User: The target is 3-hydroxylacyl-ACP dehydratase from Pseudomonadota.

Target sequence: MCLLDMVELWSKSEIVCRTSSHRFPDNPLRANGALGIGNGIEYAAQAMAVHGALLADQDETPAVGYLTSVRDVHWQRTRLDDISSDLTIRAERISGNNINILYNFAVLAEGATLLTGRASVMLNTENL

Starting nanobody, numbered sequentially along the chain: QVKLEESGGGLVQAGGSLRLSCAASERTFRGYFMAWFRQAPGAEREFVAVIGPYGGSTYYADSVKGRFTISRDNAKVTVYLQMNNLKREDTAVYFCAVLEPVGPGGRISAEIYWGQGTQVTVSS

Predicted starting complex, target first:
């Protein structure tokens, strides 16, 4: 399931997406009727996936990425499903090459930061 | 086999309009981002526009903002690009794309399914 509603902007180093799917009762990431804050990492992962696809070169098959680490995770809330406004999902490439990419990510609502962290993504090089 | 079938390209005078269409053969593409890219002679493929799966907003390259409109019909699994006020620099092969963000859990990927391209030529 695509969790994201739209791309607000992107560049070579950054993507910003918005979504309302955190409010959907049938969101598949819900457990015990709630969407926990840790699921913001899945939202960030989907933003990174869309970012990679939009950056795709003329050879066109984007490398499949694997989330190899998530570090420095900080949160201001315990759940997402009770937030009435849309979420903003930001992912920014800090460093990387055609094998490994480091992203900062954030989940925000109404300008307030809810979740931040850093993710390492290893690209599958079999298609190189 | 997944196929994207583009149509609507052709020769048009500067200032004119064209509408490109791209039909996807798979109904599962209704849930994915759809996009247009283009490639001018001797250049790299560049992003043109993207539209989200749930009637979300669109995003455009600066060079086409205000002139091009991306839209979609999910019943037909079809994406459109309305191109108005065409300029010589819009001459390119235009490619339809479907972006599938895959894999909750540890996998991060967006699979891109490309069309064959349709030629747009803007004459002066």
């Amino acid at each position: 399931m695509c969790l994201l509603d739209m791309v607000e902007l992107w560049s070579k180093s950054e993507i910003v997406c918005r979504t309302s799917s955190h409010r959907f009762p049938d969101n598949p990431l819900r457990a015990n009727g709630a969407l926990g804050i840790g699921n913001g990492i899945e939202y960030a992962a989907q933003a990174m996936a869309v970012h990679g696809a939009l950056l795709a070169d003329q050879d066109e098959t984007p490398a499949v990425g694997y989330l190899t680490s998530v570090r420095d995770v900080h949160w201001q809330r315990t759940r997402l499903d009770d937030i009435s406004s849309d979420l903003t999902i930001r992912a920014e490439r800090i460093s990387g090459n055609n094998i490994n990419i480091l992203y900062n990510f954030a989940v925000l609502a109404e300008g307030a930061t809810l979740l931040t962290g850093r993710a390492s993504v290893m690209l599958n090089t079999e298609n190189l | 086999q997944v196929k994207l079938e583009e149509s609507g390209g052709g020769l048009v005078q500067a200032g004119g309009s064209l509408r490109l269409s791209c039909a996807a053969s798979e109904r599962t593409f209704r849930g994915y981002f759809m996009a247009w890219f283009r490639q001018a002679p001797g250049a790299e493929r560049e992003f043109v526009a993207v539209i989200g799966p749930y009637g979300g907003s669109t995003y455009y390259a600066d060079s086409v903002k205000g002139r091009f409109t991306i839209s979609r019909d999910n019943a037909k699994v079809t994406v459109y690009l309305q191109m108005n006020n065409l300029k010589r620099e819009d001459t390119a092969v235009y490619f339809c794309a479907v972006l599938e963000p895959v894999g909750p859990g540890g996998r991060i990927s967006a699979e891109i399914y490309w069309g064959q391209g349709t030629q747009v030529t803007v004459s002066s």

Model: All structures and binding effects here are computational predictions, with no experimental measurements behind them.

User: Would you expect tryptophan in place of the binder's Ala110 to loosen its hold on the target?

Model: Yes, the predicted hold loosens. Ala110, in CDR3, rests against the target's helical Ala49 and Ala53, whereas the tryptophan variant has no reliable bound structure. A methyl group lets the loop lie close to the helix, and an indole probably needs too much room.

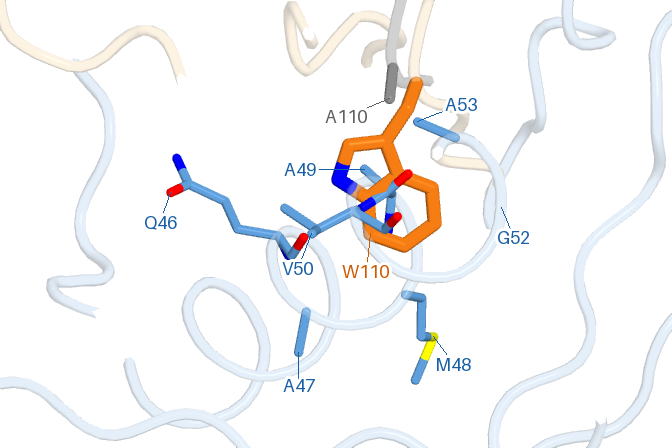
Tryptophan in place of Ala110, overlaid on the earlier pose near target Ala49 and Ala53, with the old side chain gray, the new one orange and the target blue. Here and below, any dashes link polar atoms that lie close in one sampled model; the text goes by what most predictions agree on, which may be fewer bonds.

User: What is the expected binding outcome of proline in place of Phe33?

Model: Probably diminished binding. This CDR1 ring lies against a largely hydrophobic patch formed by target Cys2, Leu4, Met6, Val7 and Val50. With proline, the binder's placement becomes uncertain, plausibly because the small ring cannot cover that patch.

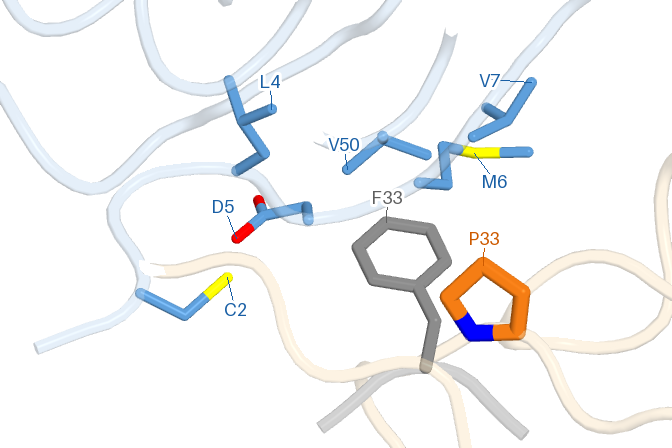
Proline in place of Phe33, with target Cys2, Leu4, Met6, Val7 and Val50.

User: Does histidine in place of Pro53, with tryptophan in place of Ala110, strengthen or weaken the complex?

Model: The pair is predicted to weaken it. Pro53, in CDR2, normally meets target Cys2, but this variant cannot be placed with confidence. The tryptophan is unfavorable alone, so the histidine's own effect remains unknown.

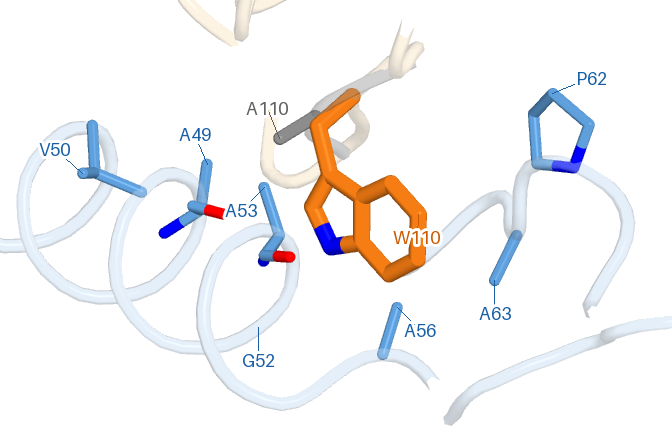
Tryptophan in place of Ala110, with target Ala49, Val50, Gly52 and Ala53.

User: Does a variant with threonine in place of Ser57 and glutamine in place of Leu99 lose affinity?

Model: Yes, predicted affinity is lost. Ser57 in CDR2 touches target Met6, and Leu99 in CDR3 covers target Ala53 and Leu54. No dependable complex emerges after the change. Threonine may crowd its site, or the polar glutamine may suit its hydrophobic neighbors poorly.

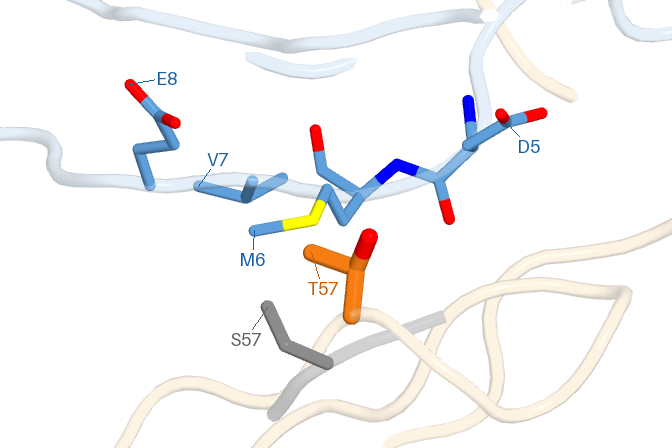
Threonine in place of Ser57, overlaid on the earlier pose near target Asp5, Met6, Val7 and Glu8.

User: Would you expect histidine in place of Tyr59 and threonine in place of Pro104 to loosen the hold?

Model: Yes, it loosens in the prediction. Tyr59 in CDR2 lies along the target strand at Glu8, Leu9 and Trp10, while Pro104 in CDR3 meets target Glu42. The variant's binding mode is unresolved. A smaller, more polar ring may cover the strand less well, though either mutation could be responsible.

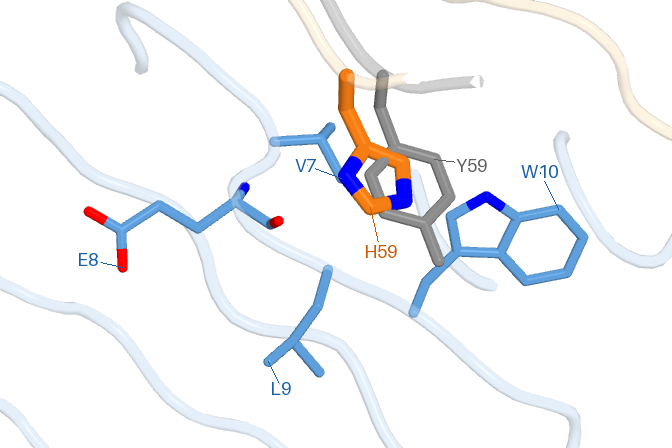
Histidine in place of Tyr59, with target Val7, Glu8, Leu9 and Trp10.

User: What is the expected outcome of phenylalanine in place of both Pro53 and Ala110, serine in place of Pro104, and tryptophan in place of Arg107?

Model: Probably diminished binding. Arg107, in CDR3, lies against target Val64 and Tyr66, and the other positions meet target Cys2, Glu42, Ala49 and Ala53. No trustworthy arrangement replaces these contacts. Crowding at binder position 110 would fit the earlier steps, but it is not isolated here.

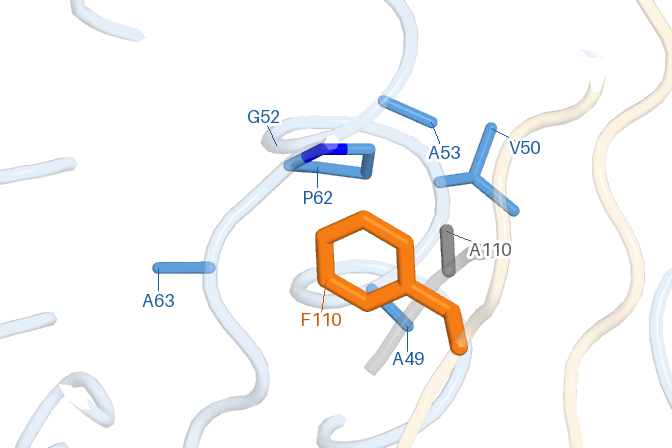
Phenylalanine in place of Ala110, overlaid on the earlier pose near target Ala49, Gly52 and Ala53.

User: Does isoleucine in place of Pro101 strengthen or weaken the complex?

Model: It strengthens the modelled complex. Isoleucine keeps this CDR3 position against target Cys2 and Val50 and also reaches Gln46. Its branched hydrocarbon may fill the space a little more fully. This variant becomes the working design.

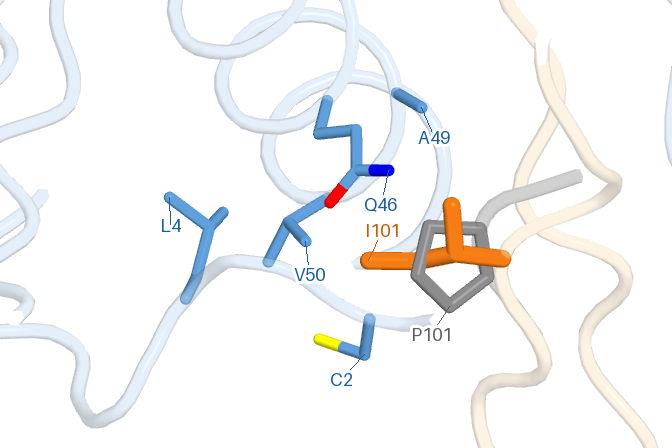
Isoleucine in place of Pro101, with target Cys2, Gln46 and Val50.

User: Does the variant with phenylalanine in place of Gly103 lose affinity?

Model: Yes, it is predicted to. Gly103 makes no consistent contact with the target, yet replacing it leaves the docking uncertain. Lost contacts therefore don't explain the result; CDR3 may need glycine's flexibility or small size here.

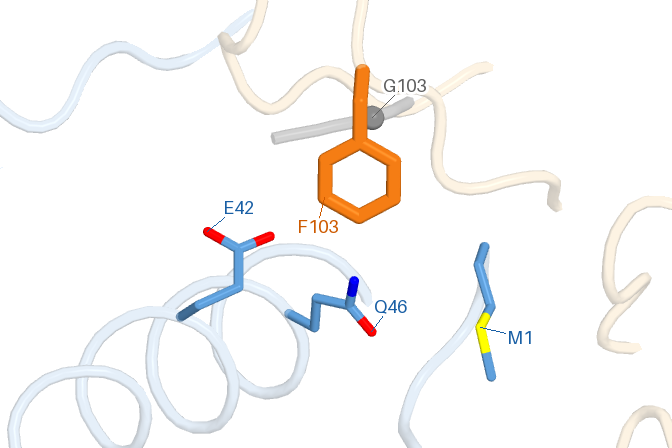
Phenylalanine in place of Gly103, overlaid on the earlier pose near target Met1, Glu42 and Gln46.

User: Would you expect alanine in place of Ser109 to loosen the hold?

Model: No, the predicted hold is about the same. Ser109 in CDR3 leans on target Val64, while alanine only grazes Ala49, Ala63, Val64 and Gly65. The hydroxyl seems dispensable, but removing it brings no clear gain, so the working design keeps serine.

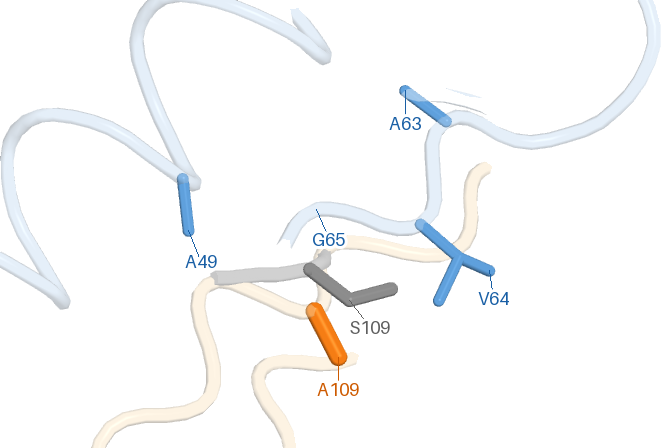
Alanine in place of Ser109, with target Ala49, Ala63, Val64 and Gly65.

User: What is the expected binding outcome of isoleucine in place of Ser57?

Model: Probably greatly diminished binding. Serine sits against target Met6, and isoleucine leaves no well-defined complex. A hydrophobic neighbor might seem to suit methionine, but this spot may lack room for branching, which would also fit the earlier threonine variant.

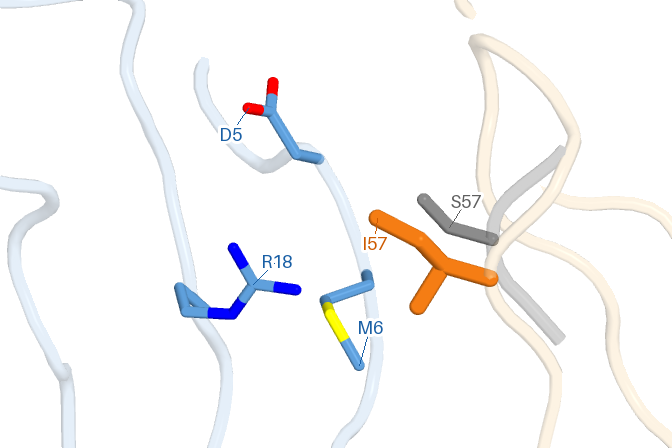
Isoleucine in place of Ser57, with target Asp5, Met6 and Arg18.

User: Does methionine in place of Phe33 strengthen or weaken the complex?

Model: It weakens it sharply in the prediction, and the binder has no convincing position on the target. Hydrophobicity alone appears insufficient: a flexible chain probably cannot match a flat, rigid ring against target Cys2, Leu4, Met6, Val7 and Val50.

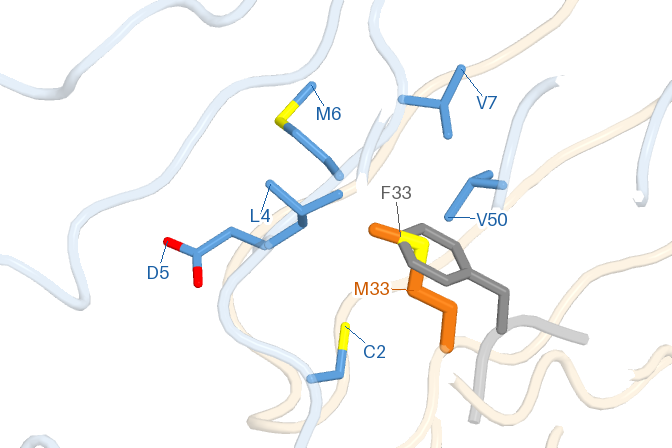
Methionine in place of Phe33, with target Cys2, Leu4, Met6, Val7 and Val50.

User: Does a variant with phenylalanine in place of both Tyr59 and Leu99 lose affinity?

Model: No, it gains predicted affinity and becomes the working design. Phe59 stays along target Glu8, Leu9 and Trp10, though it gives up Val7. Phe99 covers target Ala53 and Leu54 as leucine does, perhaps more fully. The hydrogen bond from framework Gln39 to target Gln58 disappears, so it seems inessential. Neither mutation can take the credit alone.

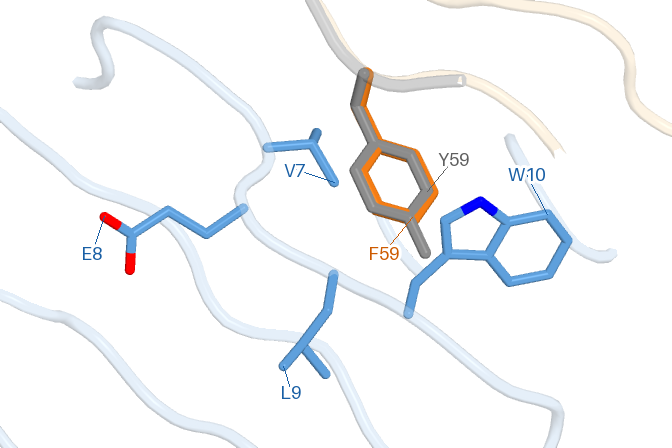
Phenylalanine in place of Tyr59, with target Val7, Glu8, Leu9 and Trp10.

User: Would you expect tyrosine in place of Phe59, proline in place of Ile101, glycine in place of Pro104 and valine in place of Ile112 to loosen the hold?

Model: No, the predicted hold tightens, and all of them enter the working design. Tyr59 regains target Val7. Pro101 meets target Cys2, Gln46 and Val50, so reaching Gln46 does not require isoleucine.

Gly104 trades proline's contacts with target Leu29 and Glu42 for a backbone hydrogen bond to Glu42, plausibly because glycine has the amide hydrogen that proline lacks. Val112 in CDR3 keeps the contact with target Ala53, and Phe99 now reaches target Val50. The individual contributions cannot be separated.

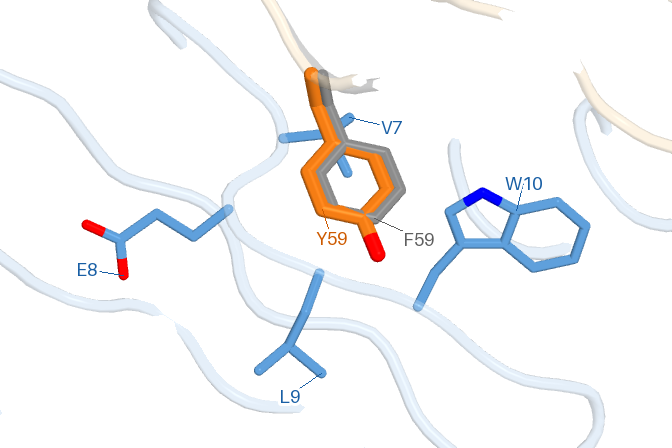
Tyrosine in place of Phe59, with target Val7, Glu8, Leu9 and Trp10.

User: What is the expected outcome of glutamine in place of Gly103 and tyrosine in place of Glu111?

Model: Probably diminished binding. Gly103 brushes target Glu42, Ala45 and Gln46, and glutamine merely skims Met1 and Glu42. Tyr111 in CDR3 settles on target Pro62 and Val64, where glutamate only grazes Pro62. However, framework Arg45 loses its hydrogen bond to the backbone of target Ala56 and its contacts with Asp57 and Gln58. That loss may outweigh the local gain.

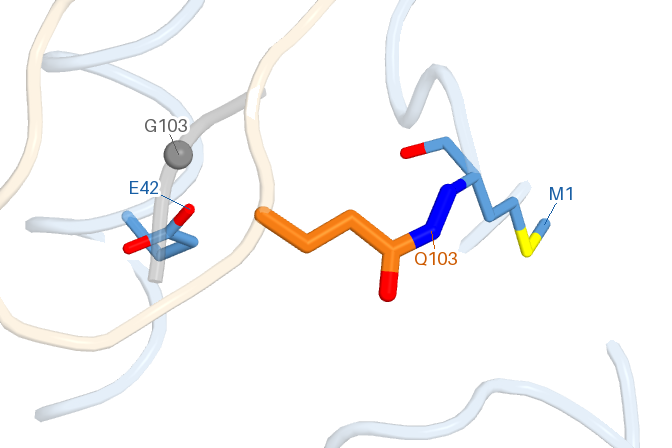
Glutamine in place of Gly103 near target Met1 and Glu42, with the old binder overlaid on the new pose.

User: Does tyrosine in place of Phe33 strengthen or weaken the complex?

Model: It is predicted to weaken it greatly. Only a hydroxyl is added, yet no credible bound structure remains. The ring's site among target Cys2, Met6, Val7 and Val50 may offer neither space nor a hydrogen-bond partner for that group.

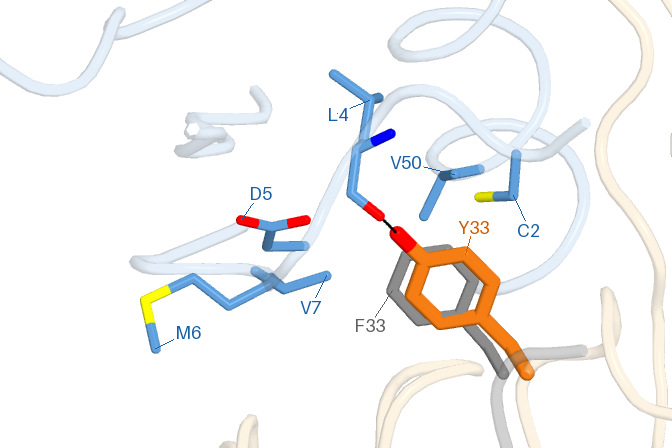
Tyrosine in place of Phe33, with target Cys2, Met6, Val7 and Val50.

User: Does a variant with leucine in place of Phe99 and serine in place of Gly105 lose affinity?

Model: Yes, much of the predicted affinity is lost. Phe99 spans target Val50, Ala53 and Leu54, while leucine retains only Leu54. Ser105 loses glycine's faint contact with target Glu42. Binder Phe33 and Tyr54 pick up target Asp5, and Val112 picks up Pro62, evidently without compensating. Reduced helix coverage is a plausible cause, but serine could also distort CDR3.

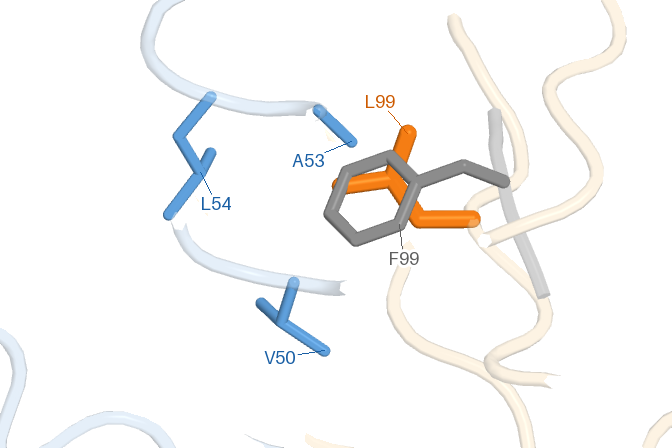
Leucine in place of Phe99, with target Val50, Ala53 and Leu54.

User: Would you expect alanine in place of Thr58 to loosen the hold?

Model: No, the modelled hold tightens, and alanine joins the working design. Thr58 in CDR2 only brushes target Met6 and Val7, and alanine makes no lasting contact. Elsewhere, the binder's Val50 gains target Leu54, and its Tyr54 gains target Asp5. The benefit seems indirect, perhaps from CDR2 settling differently.

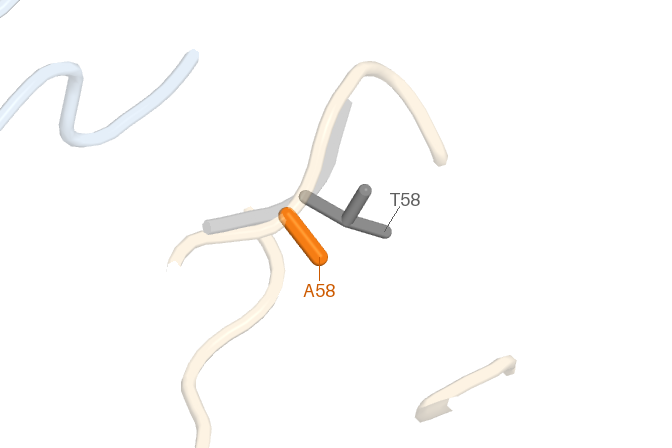
Alanine in place of Thr58, with no target residue close enough to be drawn.

User: What is the expected outcome of valine in place of both Phe33 and Tyr59, threonine in place of Ser57, and leucine in place of Gly105?

Model: Probably greatly diminished binding, with no reliable placement. The valines remove the rings covering the target's hydrophobic patch and its strand from Val7 to Trp10. Threonine adds a branch beside target Met6, and leucine adds bulk near Glu42. Losing Phe33 might suffice, though this step cannot show that.

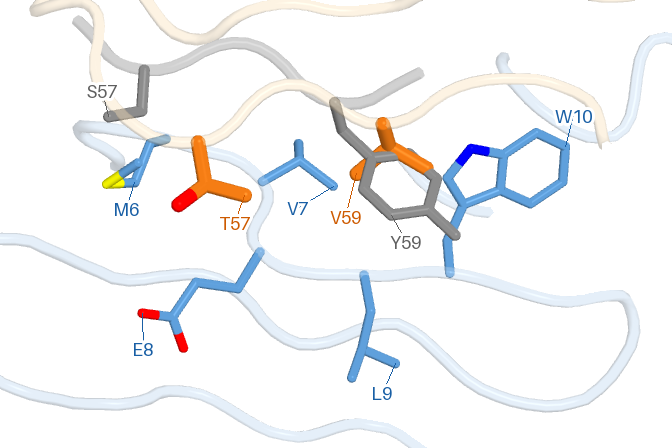
Valine in place of Tyr59 and threonine in place of Ser57, with target Met6 through Trp10.

User: Which design comes out best overall?

Model: The working design with alanine in place of Thr58, phenylalanine in place of Leu99, glycine in place of Pro104 and valine in place of Ile112. It is predicted to bind far better than the starting nanobody, with a confidently modelled interface.

Its sequence is: QVKLEESGGGLVQAGGSLRLSCAASERTFRGYFMAWFRQAPGAEREFVAVIGPYGGSAYYADSVKGRFTISRDNAKVTVYLQMNNLKREDTAVYFCAVFEPVGGGGRISAEVYWGQGTQVTVSS

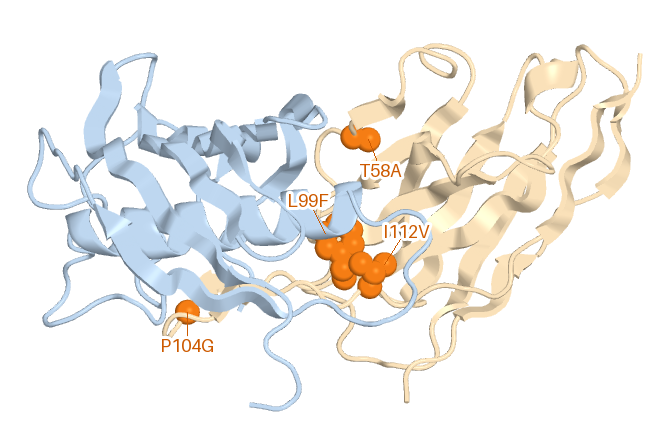
The whole final complex, with the target pale blue, the binder pale orange and the side chains that differ from the start as orange spheres.

User: What does this target want from a binder?

Model: The predictions favor close hydrophobic coverage of its N-terminal segment and neighboring helix. Binder Phe33 is especially sensitive, with proline, methionine and even tyrosine disfavored. The best designs have an aromatic ring at binder position 59 along the target strand, and phenylalanine at 99 over target Val50, Ala53 and Leu54. Position 101 accepts proline or isoleucine.

In the final model, binder Ile108 nestles against target Ala45, Met48, Ala49, Leu67 and Val121, while the backbones of Gly106 and Ile108 hydrogen-bond to target Leu67 and Gly65. Framework Phe37 and Phe47 cover target Leu54, and Arg45 bonds to the backbone of target Asp57. These positions are untested by mutation.

Elsewhere on the binder, the predictions favor small residues: serine at 57, alanine at 58 and 110, and glycine at 103. Glycine at 104 and 105 and valine at 112 have support only from combined mutations. What they disfavor is bulk or branching where the binder already lies close to the target, and added polarity on the ring at position 33.